Target, an XRE family transcriptional regulator: MAKRRPDGPWHQYAREIGASIQRHRIDRGLTQEQVAYAAGLTRYTFQKFEKGESMPETPANPSLRNVMAIAQVLGVTLDELVPQPWPDLRAGLPYPPPPTGGA

Starting minibinder, 78 residues: SSGMTPEEVEAEYQKQRARMEEVLAGNEPYDGVDLLSLSPEQQADALAKAAEYHRMYDIFERVVEMRREAQAEQARNQ

A model of the two together, with the target as the first chain:
Amino acid sequence: MAKRRPDGPWHQYAREIGASIQRHRIDRGLTQEQVAYAAGLTRYTFQKFEKGESMPETPANPSLRNVMAIAQVLGVTLDELVPQPWPDLRAGLPYPPPPTGGA
Amino acid sequence: SSGMTPEEVEAEYQKQRARMEEVLAGNEPYDGVDLLSLSPEQQADALAKAAEYHRMYDIFERVVEMRREAQAEQARNQ
């Protein structure tokens, strides 16, 4: 029986990524629309990444490509937006998956 | 306090959550899309929908807080 993994650790980290994006943007005097446009994103996509949520209580999940584009626009390294330590995002299942019928 | 009962707060939450989900769906065609691949008309629509998302986020966030407060108050009174 697989255990449910709570979204809490990812949700908190998504907010940390968003806070880092916002800090670097504000430090450079840029608006959300300016960074979004330069990264080739709609303002909607950028706003949810900066909030870390698509809506309250629902974590955002920015694609790697989009985070890389934002890092390039802000003139920072990827590590500055996605710093260690990361939350443990593994499923907690055996590796490789067991054969069917492990009951 | 909003002056709303816990039942009224829950109803308002469900109403605004449904509205927020509609706003998210309206933005989905533009989510992660290369802005330069959009026509000028699509870019204008995307900007309008993003503005709606920004406004609705603030409204829904307040309703979420009202719901949390109502639930906390109800728990304290039991």

The site ran from target E33 to E57. Its helices presented E33, Y37, R43, Y44, T45, Q47, K48 and K51, a mix of aromatic, polar and charged side chains. Loops supplied G40 to T42 and E53 to E57, the latter including the nonpolar pair M55 and P56. All structures and binding effects below were model predictions, so experiments might show something different.

Each design was compared with the template, meaning the best sequence up to that point. The first template was the starting binder, which had no reliable placement on the target.

## Design 1: R17->E + Y53->I

R17->E + Y53->I ranked lower than the template. The pair reversed a charge in binder helix 1 and replaced an aromatic ring in helix 2 with a branched aliphatic group. Neither sequence docked convincingly, and the two effects could not be separated.

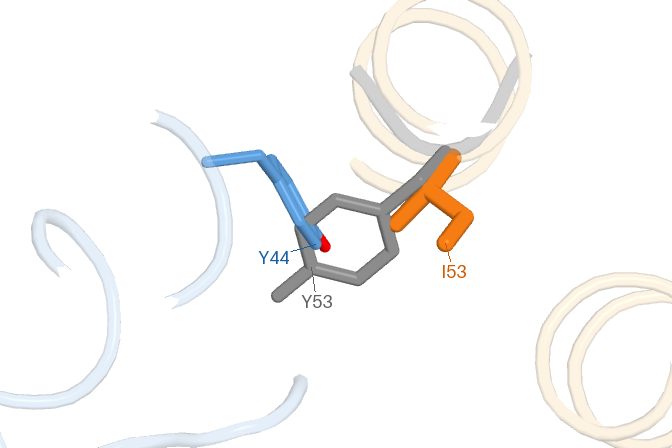
Y53->I near target Y44, with the old binder overlaid on the new pose, the old side chain gray, the new one orange and target residues blue. In every panel, a dashed line is a polar contact in that particular model; only those that persist from model to model count as bonds in the text.

## Design 2: G32->S

G32->S was predicted to be deleterious. Glycine allows backbone angles that serine adopts less easily, which may have mattered in this binder loop, but neither version had a dependable pose to check that against.

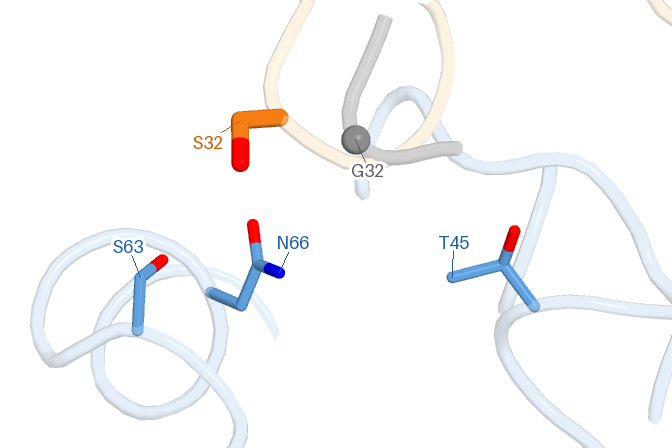
G32->S with target T45, S63 and N66.

## Design 3: Y57->F

Y57->F ranked about level with the template. It removed a hydroxyl from binder helix 2, and the placement remained uncertain, so the result said little about that group's value in a formed interface.

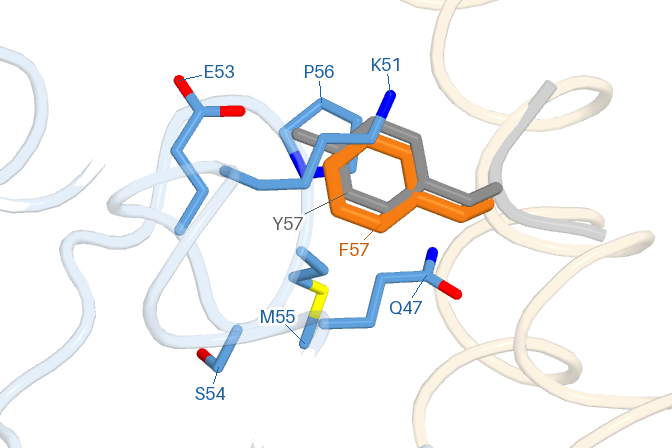
Y57->F beside target K51, E53, M55 and P56.

## Design 4: Y30->F

With Y30->F, the design ranked lower. This removed a hydroxyl from binder helix 1, but there were no trustworthy contacts before or after to explain the drop.

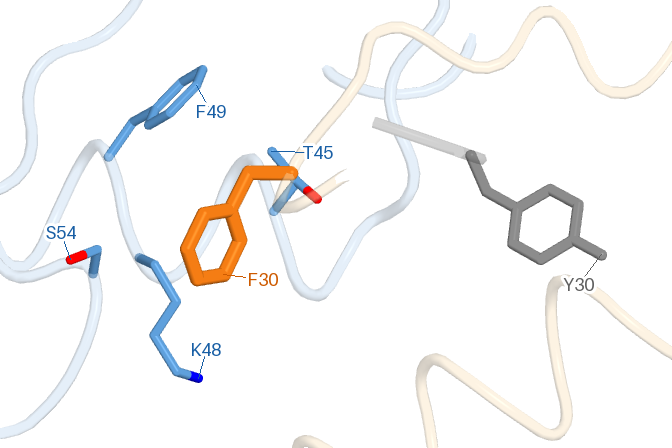
Y30->F near target T45, K48, F49 and S54, with the old binder overlaid on the new pose.

## Design 5: L35->I

L35->I was predicted to be neutral. Unlike the template, this design had a defined pose: the isoleucine in the binder loop rested against target Y37 and G40, and its backbone hydrogen-bonded to that of G40. Those contacts brought no clear advantage, so leucine stayed.

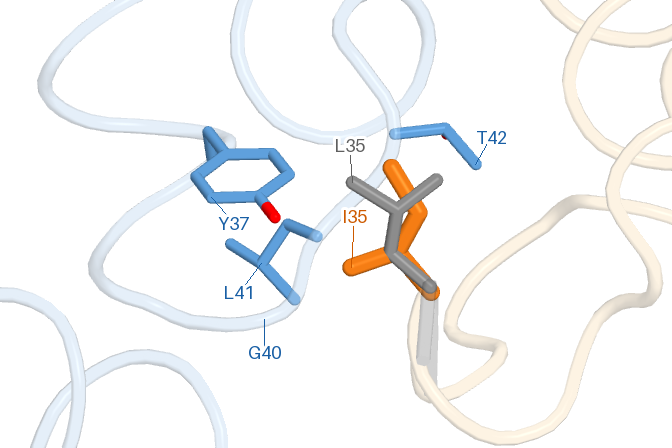
L35->I with target Y37, G40, L41 and T42.

## Design 6: H54->D

H54->D ranked higher and became the template. The histidine version had no settled pose, whereas the aspartate in binder helix 2 formed a salt bridge with target K51. A short, negatively charged side chain suits a surface rich in lysine and arginine, and this pairing plausibly helped fix the binder's orientation.

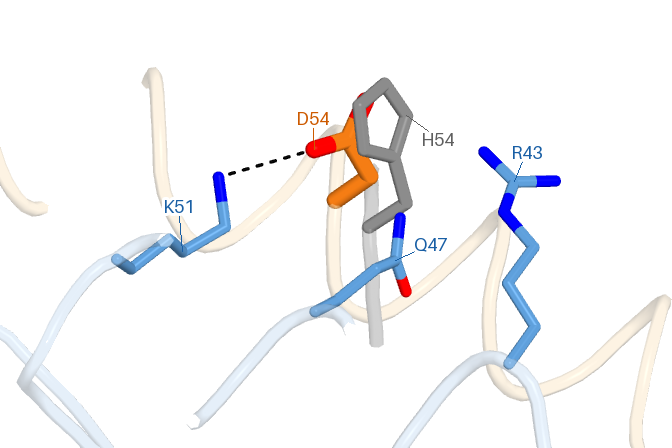
H54->D facing target R43, Q47 and K51.

## Design 7: Y30->F

On the D54 template, Y30->F ranked far lower. Binder Y30 had lain against target T42 and hydrogen-bonded to it through the binder backbone. With phenylalanine, the pose became unreliable. Phenylalanine could in principle make both contacts, so they did not explain why the hydroxyl mattered.

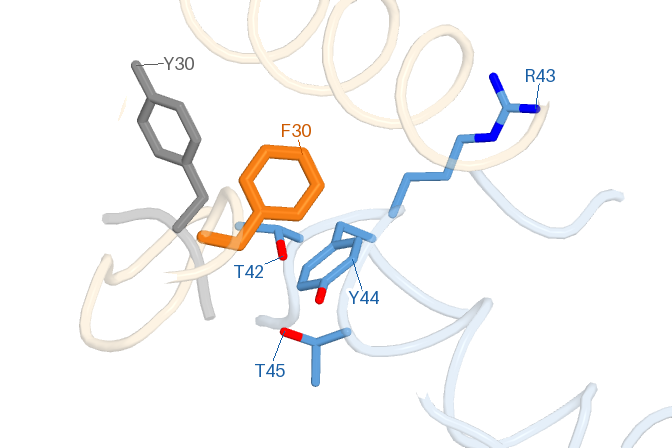
Y30->F overlaid on the template's pose, with target T42, R43, Y44 and T45.

## Design 8: Y30->R

Y30->R was predicted to be strongly deleterious. A flexible, positively charged chain replaced the ring beside target T42, and the binder again lost its defined placement. Since neither phenylalanine nor arginine could stand in, the position appeared to need both the ring and the hydroxyl of tyrosine.

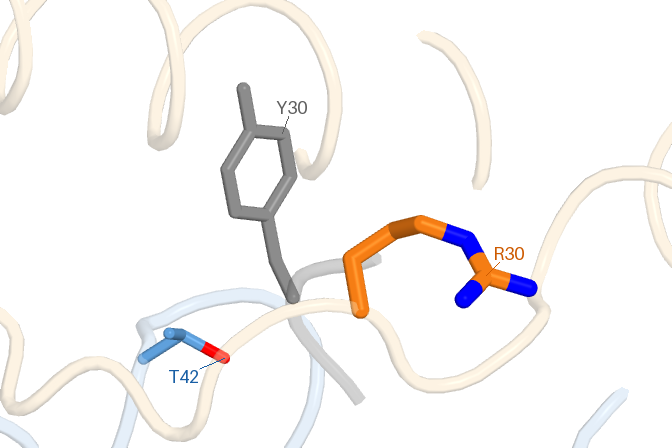
Y30->R overlaid on the template's pose, next to target T42.

## Design 9: L24->M + A51->S

L24->M + A51->S was predicted to be beneficial, and both substitutions were carried forward. In binder helix 1, L24 had touched target Y44 and M55, while the longer, more flexible methionine met target S54 and M55. In helix 2, A51 had lacked a steady partner, and serine added a hydrogen bond to target R43.

Elsewhere, binder L35 gained contact with target L41. Binder Y30 stopped packing against target T42, and hydrogen bonds were lost from binder Y13 to target E57 and from binder Y53 to the target E53 backbone. Either substitution, or both, could have produced the net gain.

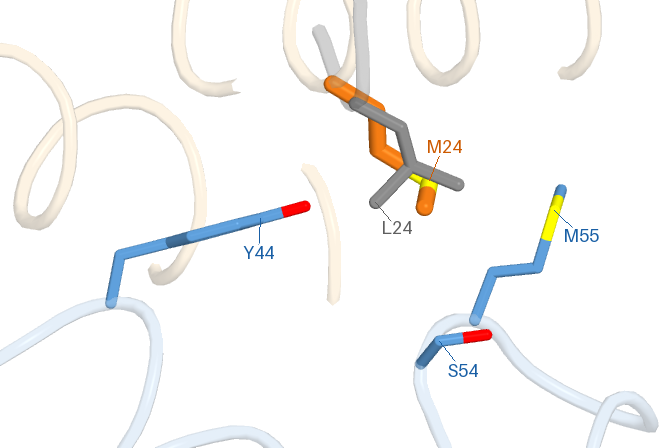
L24->M with target Y44, S54 and M55.

## Design 10: Y57->W

Y57->W ranked far lower. Binder Y57 had nestled against target K51, M55 and P56 while hydrogen-bonding to target E53. Tryptophan touched all of these but lacked the hydrogen bond, suggesting that a larger ring could not replace a well-placed hydroxyl. A new hydrogen bond from binder D54 to target Q47 did not make up the difference.

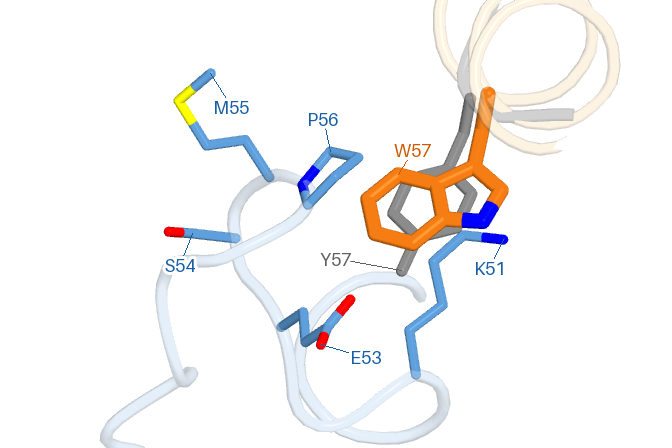
Y57->W among target K51, E53, M55 and P56.

## Design 11: L38->R + Q71->R

The pair L38->R + Q71->R ranked far below the template. Binder L38, in the loop, had only grazed target T42, and binder Q71 in helix 2 had no lasting target contact, yet the new design could not be placed reliably. Added positive charge or a disturbed loop might have been responsible, but neither substitution was tested alone.

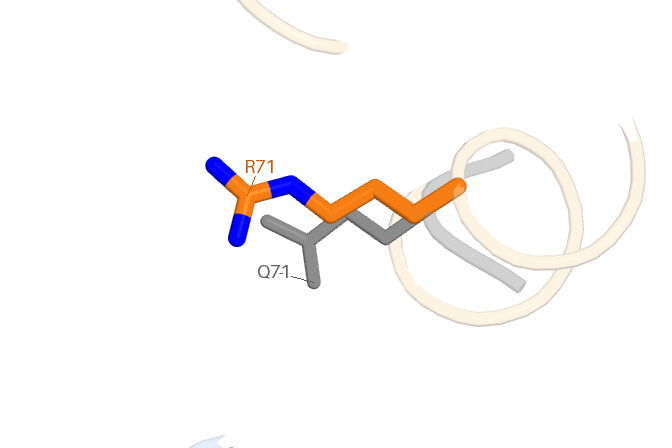
Q71->R overlaid on the template's pose, with no target residue near enough to draw.

## Design 12: D54->W

D54->W was predicted to be strongly deleterious. Binder D54 had contacted target Q47 and paired with target K51. Bulky, uncharged tryptophan could not form that salt bridge, and no clear pose remained. As with the original histidine, this pointed to a preference for a small acidic residue.

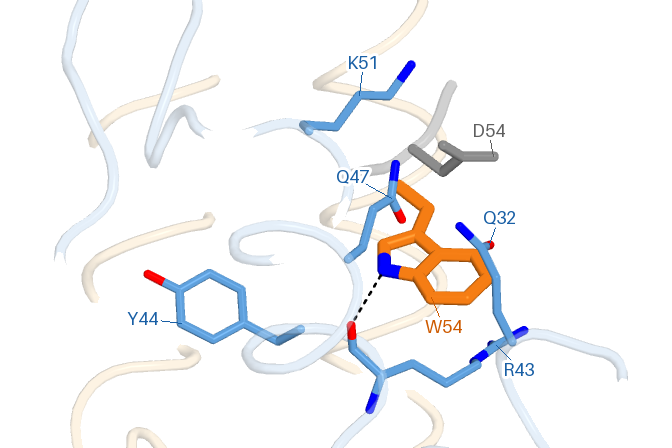
D54->W with target R43, Y44, Q47 and K51.

## Design 13: Y57->W + A75->Y

Together, Y57->W + A75->Y ranked far lower. Tryptophan again covered target K51, E53, M55 and P56 without tyrosine's hydrogen bond to E53. Binder position 75, late in helix 2, made no steady target contact in either form. Although binder D31 gained a hydrogen bond to target T45, the outcome resembled that of Y57->W alone.

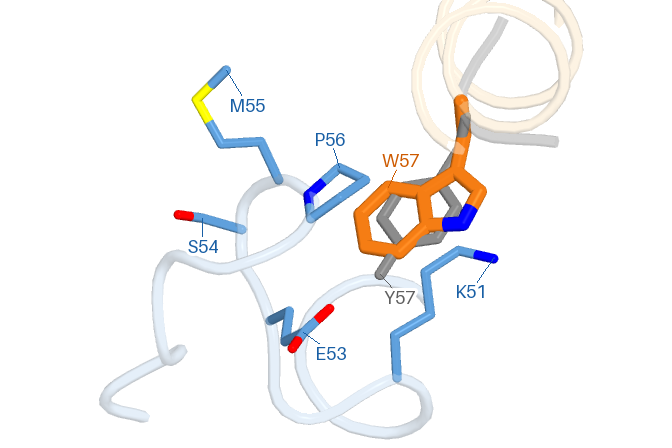
Y57->W alongside target K51, E53, S54, M55 and P56.

## Design 14: F60->W

For F60->W, the prediction was strongly deleterious. F60 in binder helix 2 had sat against target M55 and P56, a natural match for a nonpolar ring. With tryptophan the docking became uncertain, possibly because the larger ring did not fit there.

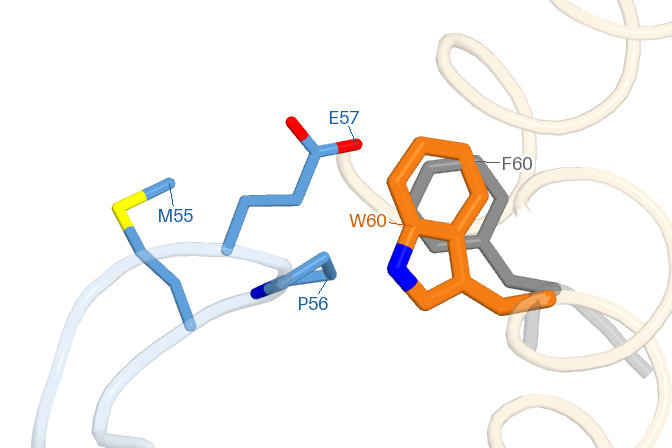
F60->W near target M55, P56 and E57.

## Design 15: Y57->F

This time Y57->F ranked lower. Phenylalanine preserved the packing against target K51, M55 and P56 but merely touched target E53 instead of hydrogen-bonding to it. Binder E61 also came close to the like-charged target E53, while binder D31 gained a hydrogen bond to target T45.

The same substitution had been neutral in design 3, so the hydroxyl probably mattered once the binder had a pose that gave it a partner. The penalty was smaller than with tryptophan, consistent with phenylalanine at least keeping the ring size.

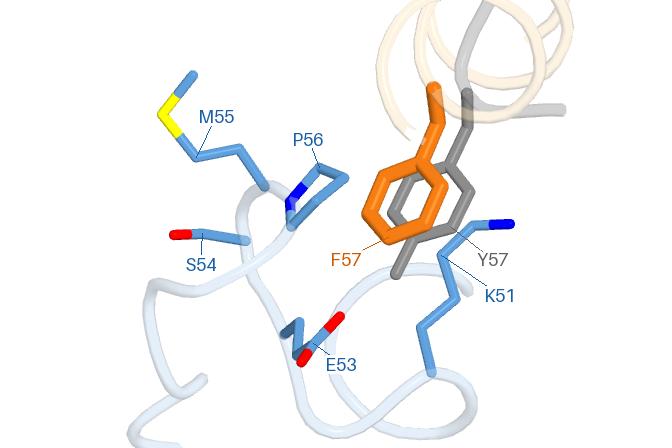
Y57->F with target K51, E53, S54, M55 and P56.

## Design 16: F60->Y

F60->Y ranked far lower. The ring still met target M55 and P56, though binder L35 lost its contact with target L41. Such small changes did not readily explain so large a drop. Taken with F60->W, the result suggested little tolerance for extra bulk or polarity here.

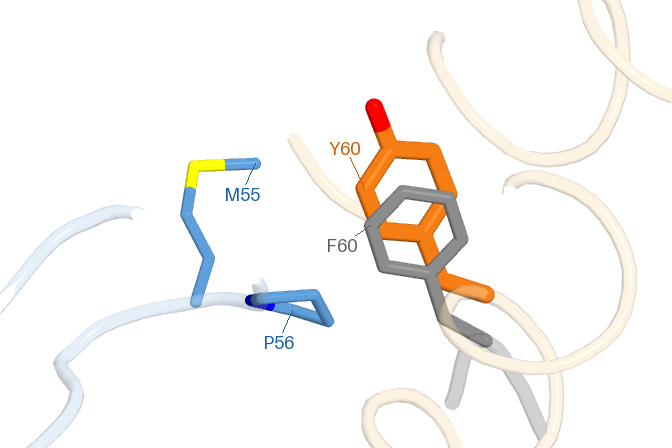
F60->Y against target M55 and P56.

## Design 17: L35->H

L35->H ranked far higher and was kept. Leucine had contacted target Y37, G40, L41 and T42, with a backbone hydrogen bond to G40. Histidine gave up the G40 and L41 contacts, stayed against Y37 and T42, and added a hydrogen bond to Y37.

Other hydrogen bonds appeared too: binder Y13 to target E57, binder D31 to target T45, and between the backbones of binder V33 and target T42. Histidine's side chain can both pack and hydrogen-bond, unlike those of leucine and isoleucine, and may thereby have seated the whole loop better.

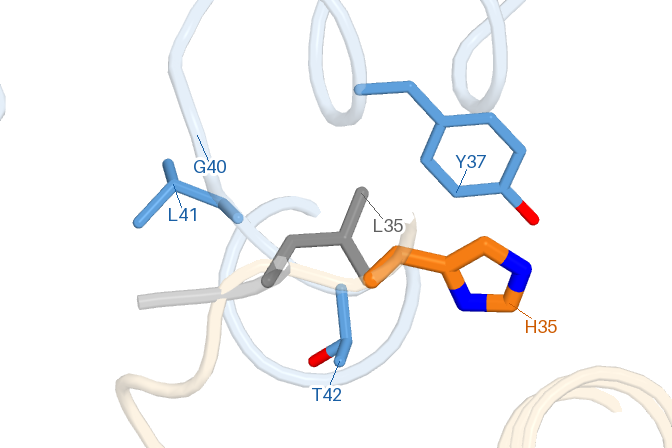
L35->H with target Y37, G40, L41 and T42.

## The resulting binder

Design 17 was the best overall and ranked far higher than the start, carrying L24->M + L35->H + A51->S + H54->D. Its interface was predicted with confidence.

Final sequence: SSGMTPEEVEAEYQKQRARMEEVMAGNEPYDGVDHLSLSPEQQADALAKASEYDRMYDIFERVVEMRREAQAEQARNQ

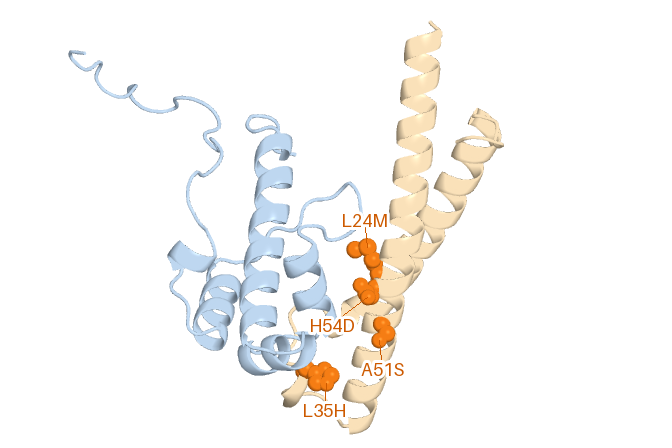
The whole final complex, with the target pale blue, the binder pale orange and side chains that differ from the start as orange spheres.

## What the predictions favored

Along binder helix 2, the predictions favored a small acidic residue at 54 opposite target K51, tyrosine at 57 to pack and hydrogen-bond to target E53, and phenylalanine at 60 against target M55 and P56. Binder Y53 also lay across target Y44, Q47, K48, K51 and S54, although it was never changed alone. Methionine at 24 and serine at 51 were favored as a pair, reaching target M55 and R43 respectively.

Around the binder loop, the preferences were histidine at 35 beside target Y37 and tyrosine at 30 beside target T42. Glycine at 32, whose backbone bonded to target T45 in the final model, was preferred to serine, though only on the starting sequence.

The predictions argued against tryptophan at binder positions 54, 57 and 60, removing the hydroxyl at 30 or 57, adding one at 60, and introducing arginine at 30 or jointly at 38 and 71. Overall, they favored rings of matching size and well-placed polar partners over added bulk.